# Binding a loop-rich surface of glucose-6-phosphate 1-epimerase

How does a helical binder hold on to a surface made mostly of loops? At this site on glucose-6-phosphate 1-epimerase from Mirini, aromatic and aliphatic side chains lie among acids, lysines and exposed backbone. A binder has to cover the nonpolar groups while providing partners for any polar groups it cuts off from water. Our binder is a 72-residue minibinder. All structures and binding effects here come from computation rather than measurement.

Target sequence: MSGDAKNLILDRGNGTTCTVNLHGATITSWKVSEVEQLFVSKKAIFDDKTPILGGIPIVFPHFADWEEKPFHGFARVCRWLVEKPPKKSENGDVSAVLKLMDTAWTRQFWDYTFTLTLEVVLGRNHLVTDISVHNPSPKQSFAFDLLLHTYFLLPDVSKCEITGFKGCSYVDKTQNFQEFTQKSDVITVRKYTDNIYKDTAEEHVISNASGGKSIKLVKSNYPDTVVWNPWSDTVKNFPDLDESEFPHFFCVEAGNVAKPVLLAPGQTFKASQILYVIDN

Starting binder sequence: DRVVESFARGLARLGGDQRRIRNLFRFRRDNSGDEEAYRVYLEQVVDRLMRRFADNPEIQRELRELRRRLNQ

In the starting complex, binder helix 1 touches target W66 through L11. On helix 2, R20 and R28 form salt bridges with target D65 and D145, respectively, while F27 rests in a patch formed by target V171, F177, I196, K198 and A258. Helix 3 runs from target L262 past A143 to F109.

Each mutant is compared with the parent sequence, meaning the best design so far, and replaces it only if predicted to bind better.

## Helices 2 and 3 beside the target's loops

Under R28W/S32W, predicted affinity for the target goes down. Binder R28 pairs with target D145 and hydrogen-bonds to the backbone of target F63 and V257. Tryptophan keeps only the V257 bond and leans on target A258, while binder position 32 merely grazes the target before and after. Binder F27 also loses target F177 and I196. The broken arginine network is a likely cost, although the two mutations are not tested separately. Neither is kept.

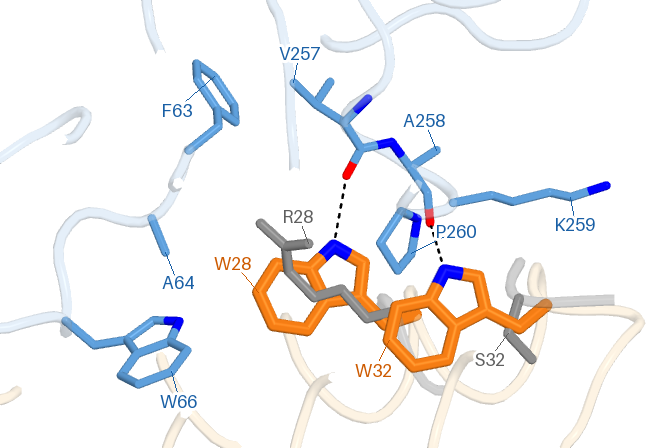
R28W/S32W near target F63, W66, V257, A258 and K259, with old side chains in gray, new ones in orange and target residues in blue. Each close-up shows one of several predicted models, with close polar atoms joined by dashes; some don't hold up in repeat predictions, and the text doesn't count them.

With the parent sequence as the baseline, Y41I leaves computed affinity about level. On binder helix 3, the tyrosine lies against target P260; isoleucine preserves that contact and adds target A143. A branched aliphatic group apparently serves about as well as a ring here. With no clear gain, Y41 stays.

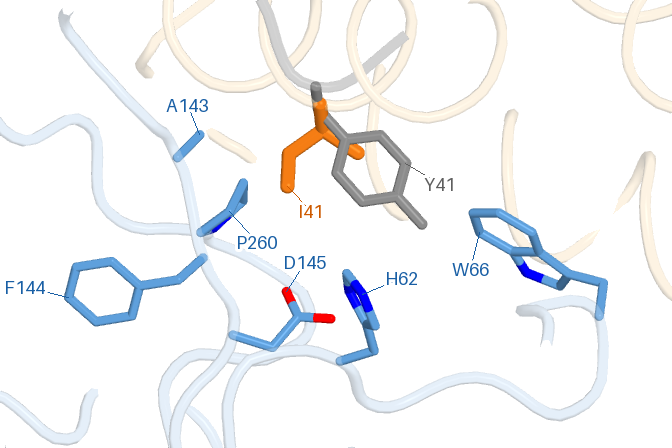
Y41I among target H62, W66, A143, F144, D145 and P260.

Per the model, R19E boosts affinity for the target. The arginine, on binder helix 2, has no lasting partner across the interface. Glutamate sits against target N176 and hydrogen-bonds to it, as a carboxylate can with an amide NH. Binder N23 also gains a bond to that asparagine, and binder I21 reaches target W66. These additions plausibly account for the gain, and R19E enters the parent sequence.

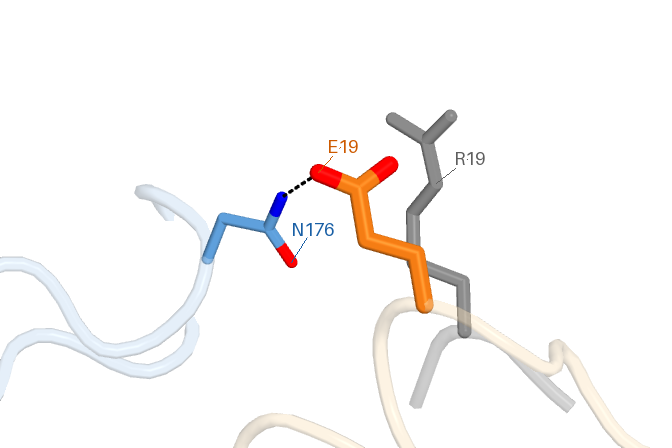
R19E beside target N176.

The binder is altered by A37D, and its predicted grip is greatly loosened. Alanine, on helix 3, makes only glancing contact with target A143, P260 and L262. Aspartate skims target K259 and L262 without forming a salt bridge. Binder E36 loses target L262 and binder V40 loses target F142 and A143, though new contacts appear farther along the helix. A carboxylate probably pays heavily to shed water in this largely nonpolar spot. Alanine is retained.

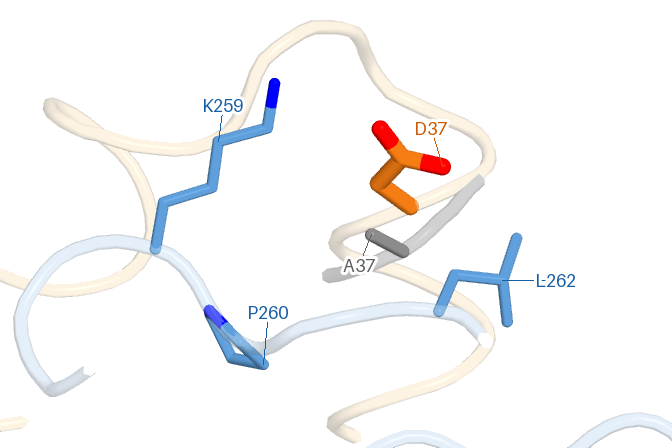
A37D next to target K259, P260 and L262.

## Binder position 20 and the length of helix 3

Set against the parent sequence, the R20M mutant is predicted to bind far worse. Binder R20 forms a salt bridge with target D65, despite lying near the positive charge of target K173. Methionine offers length but neither charge nor a hydrogen-bond donor. The mutant cannot be placed reliably on the target, so its contacts are unknown, but we can infer that pairing with D65 outweighs the nearby repulsion. R20 stays.

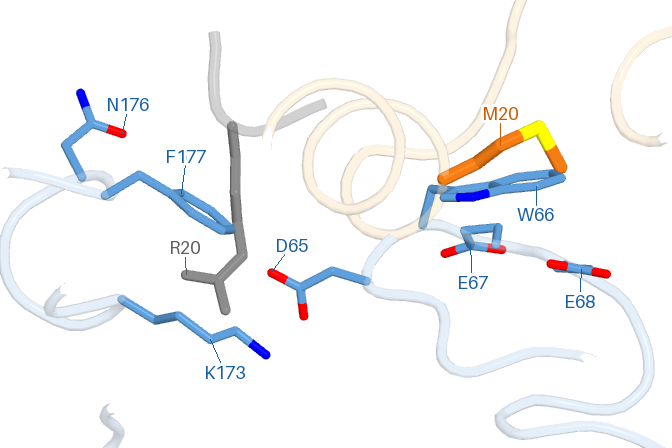
R20M, overlaid on the parent's pose, near target D65, W66, K173 and F177.

Under L14K/R20M, modelled affinity falls sharply. Binder L14, on helix 1, has no persistent target contact in the parent, and again no dependable bound structure emerges. R20M alone suffices for a large loss, so we learn only that the lysine does not rescue it. The pair is dropped.

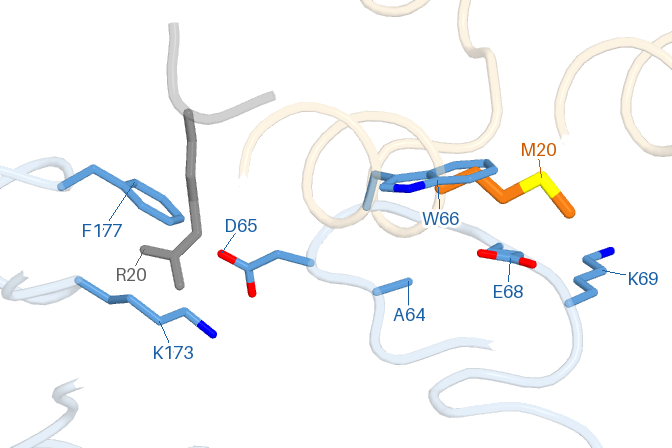
R20M from the L14K/R20M mutant, superimposed on the parent's pose near target D65, K69, K173 and F177.

Relative to the parent sequence, A37M/R51H lowers predicted affinity. Methionine settles against target L262, while binder E36 loses its contact there. Farther along helix 3, binder R51 gives up a salt bridge with target D111, and histidine touches target Q108 instead. Binder N23 also loses its bond to target N176. Either crowding at 37 or the missing charge at 51 could be responsible, and neither mutation is carried forward.

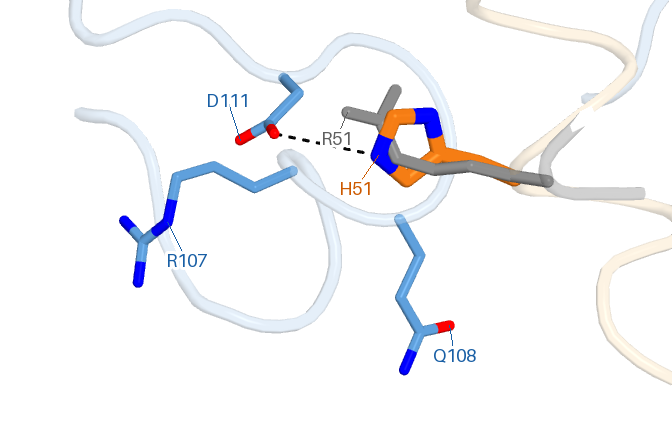
R51H beside target R107, Q108 and D111.

Per the model, R20W/Q44V lowers affinity by a wide margin. In the parent, binder R20 pairs with target D65, while binder Q44 lies against target Y112 and A143 and hydrogen-bonds to the latter's backbone. Tryptophan cannot make the salt bridge, and a valine side chain cannot make the hydrogen bond. With no trustworthy placement for this mutant and two changes at once, we cannot apportion the loss. The parent stands.

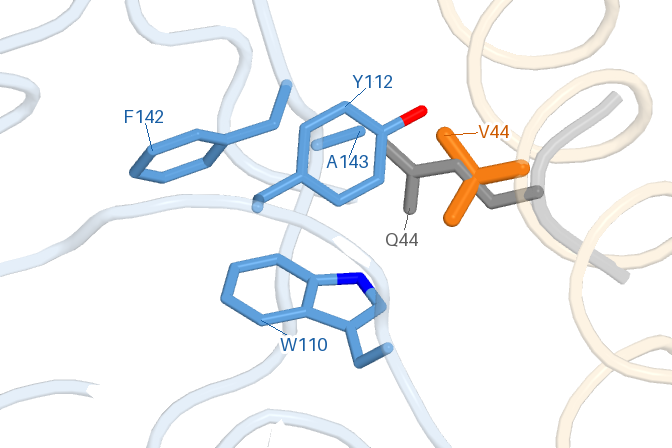
Q44V, laid onto the parent's pose, among target W110, Y112, F142 and A143.

## The middle of helix 2 and the far end of helix 3

The binder is altered by L24E/R52T, and its computed grip tightens. Binder L24 contacts target W66 and F177. Glutamate keeps F177, lies along target A64 and D65, and hydrogen-bonds to the D65 backbone, even though this brings two acids close together. Threonine at binder position 52 has no stable contact but removes a positive charge near target K69.

The backbone bond, the relieved repulsion or both may explain the gain. Meanwhile, binder E19 loses target N176, and binder R51 trades its salt bridge for a bond to the backbone of target F109. Contacts that accompany one improvement need not survive the next. Both mutations join the parent sequence.

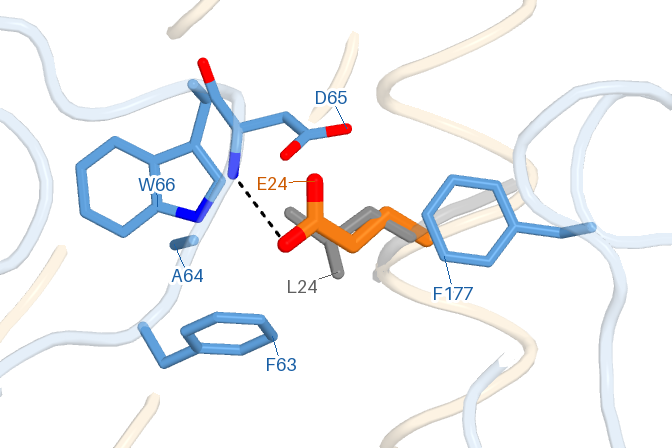
L24E among target F63, A64, D65, W66 and F177.

Compared with this new parent, the N31S/T52I mutant is predicted to bind better. Serine preserves the hydrogen bond that binder N31 makes to target K198 and nestles against target A258. In the adjoining binder loop, E35 gains a salt bridge with target K259, perhaps because the shorter side chain allows a closer approach. Binder position 52 has no regular partner either way, though isoleucine could matter within the helix. Both mutations are adopted, with the credit undivided.

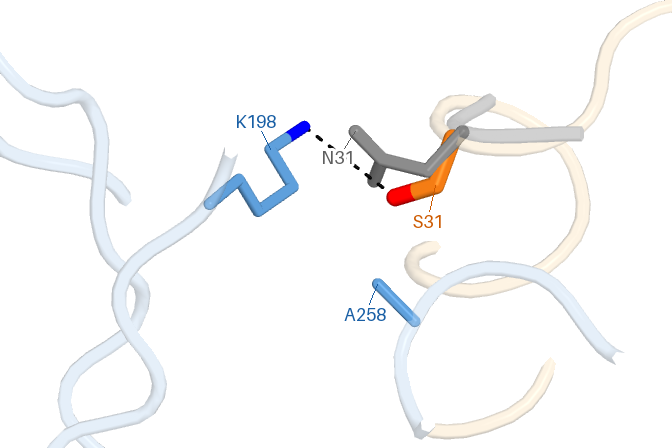
N31S beside target K198 and A258.

Under F27Y/R48S, expected affinity goes down. Tyrosine touches the same target patch as phenylalanine, but its hydroxyl gains no hydrogen bond there. On binder helix 3, serine replaces arginine's packing against target F109 with a bond to that residue's backbone. The salt bridge from binder E35 to target K259 also disappears. An unpaired hydroxyl or reduced packing might explain the decline, and the parent is unchanged.

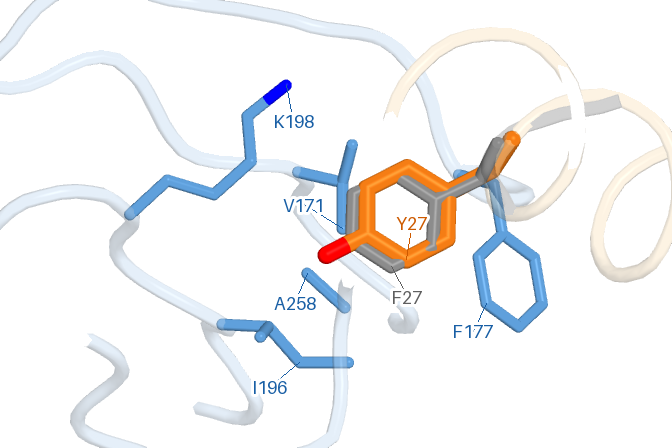
F27Y against target V171, F177, I196, K198 and A258.

## Around target D65, W66 and K259

With the parent sequence as the baseline, L14H/V45R sharply lowers modelled affinity. Binder L14 only brushes target W66, and histidine finds no lasting contact. Arginine at binder position 45 keeps valine's contact with target W66 and adds a salt bridge to target E67. However, binder E24 exchanges its bond to the target D65 backbone for one to W66, and binder N23 loses a bond to target N176. The new ion pair seems unable to offset the wider disturbance. Both mutations are discarded.

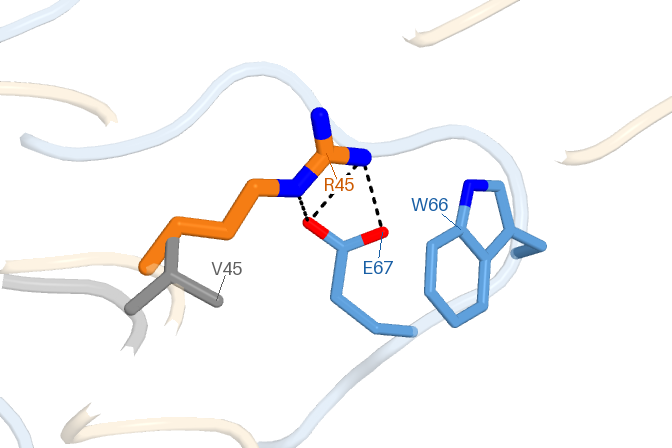
V45R beside target W66 and E67.

Per the model, R20H/F27L probably leaves affinity much as it is. Histidine replaces arginine's salt bridge with a hydrogen bond to the same target D65 and still touches target F177. Leucine retains target V171, F177 and K198 but no longer reaches I196 or A258. Elsewhere, binder I21 regains target W66, while binder N23 and S31 each lose a hydrogen bond. Read alongside R20M, this suggests that a suitable polar partner for D65 can stand in for arginine. The parent is kept.

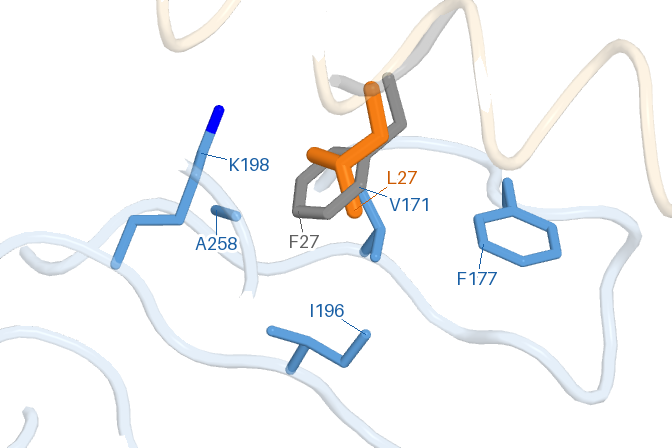
F27L in the patch of target V171, F177, I196, K198 and A258.

The binder is altered by I21E/A37V, which loosens its predicted hold. Binder position 21 only skims target W66 with either side chain. Valine keeps alanine's contacts with target P260 and L262 and adds K259, but binder E35 and E36 lose their packing against target K259 and L262, respectively. The extra bulk may displace these neighbours, although the new glutamate could carry its own cost. Neither change is retained.

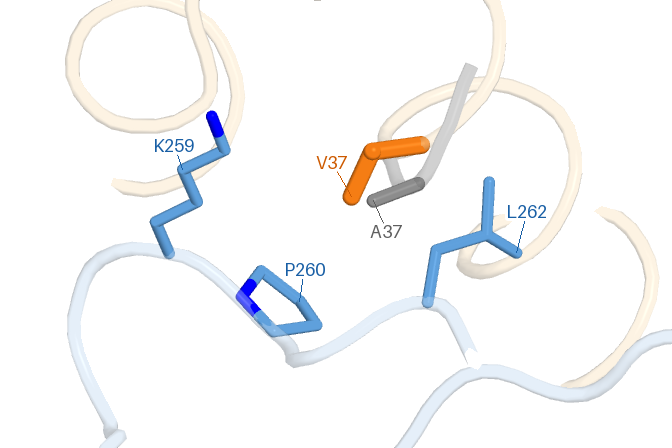
A37V against target K259, P260 and L262.

Weighed against the parent sequence, the N23H/E24R mutant is computed to bind worse. Histidine still touches target N176 and F177 but lacks asparagine's hydrogen bonds to the N176 side chain and backbone. Arginine turns the like-charge pairing with target D65 into a salt bridge, and bonds to the backbone of target V257 instead of D65. Binder R28 also loses its bond to target F63. Matching charges apparently fails to repay the lost hydrogen bonds, and the parent remains.

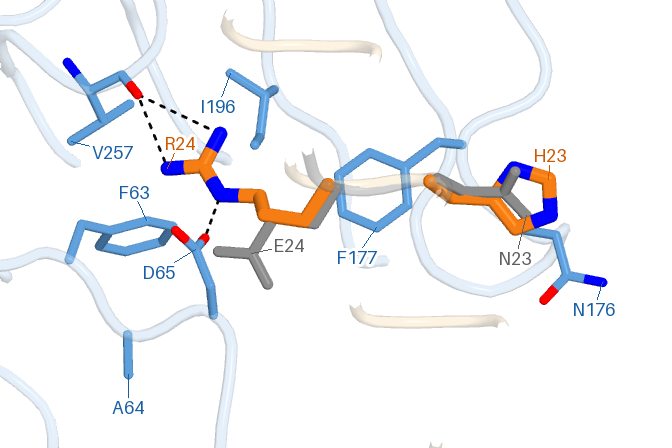
N23H/E24R near target F63, D65, N176, F177 and V257.

Under R20D/S31Y, predicted affinity drops steeply. Aspartate touches target W66 and gives up arginine's interactions with target D65, K173 and F177. Tyrosine lies against target K259, forfeiting serine's hydrogen bond to target K198. Binder N23 and E24 also lose bonds to target N176 and D65. Losing the partner for D65 fits the earlier results at position 20, though the bulky tyrosine may contribute. This mutant is set aside.

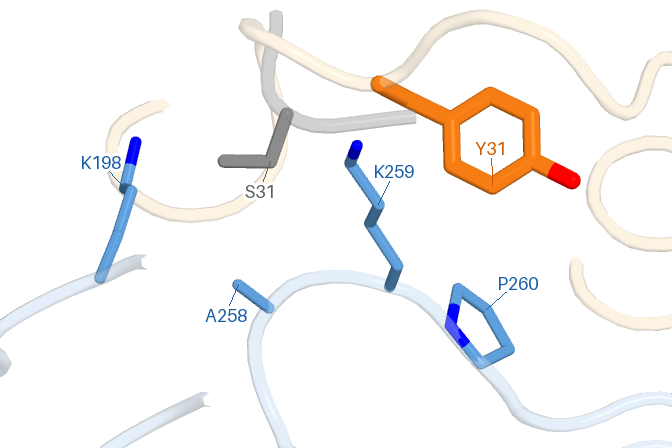
S31Y near target K198, A258, K259 and P260.

## The whole interface

The best design carries R19E/L24E/N31S/R52I relative to the start. It is predicted to bind far better than the starting binder, and its interface is modelled with confidence.

Final binder sequence: DRVVESFARGLARLGGDQERIRNEFRFRRDSSGDEEAYRVYLEQVVDRLMRIFADNPEIQRELRELRRRLNQ

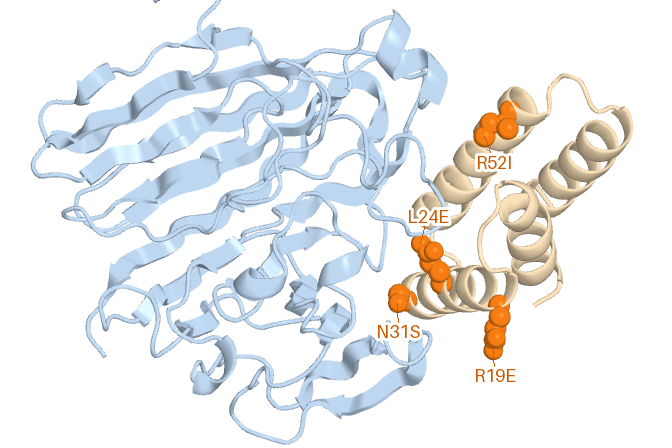
The final complex, with the target in pale blue, the binder in pale orange and side chains that differ from the start as orange spheres.

The predictions favor a polar network along binder helix 2. The clearest need is at position 20, for a polar donor to target D65: arginine, or histidine in the one combination tried. Glutamate at 19 helps as a single mutation, although its direct contact does not persist. Evidence from paired mutations supports binder N23 for target N176, binder E24 for the target D65 backbone, binder R28 for target D145 and nearby backbone, and a small polar residue at 31 for target K198.

Nonpolar packing completes the fit. Binder position 27 suits phenylalanine, or perhaps leucine, against target V171 and F177. On helix 3, the predictions favor alanine at 37 beside target P260 and L262, and accept tyrosine or isoleucine at 41. Binder V40, Q44, V45 and R48 supply further contacts, though none is tested alone.

The predictions argue against methionine at binder position 20 and aspartate at 37. Less directly, they disfavor tryptophan or aspartate at 20, added bulk at 31 or 37, and new salt bridges that come at the expense of established hydrogen bonds to the target's loops.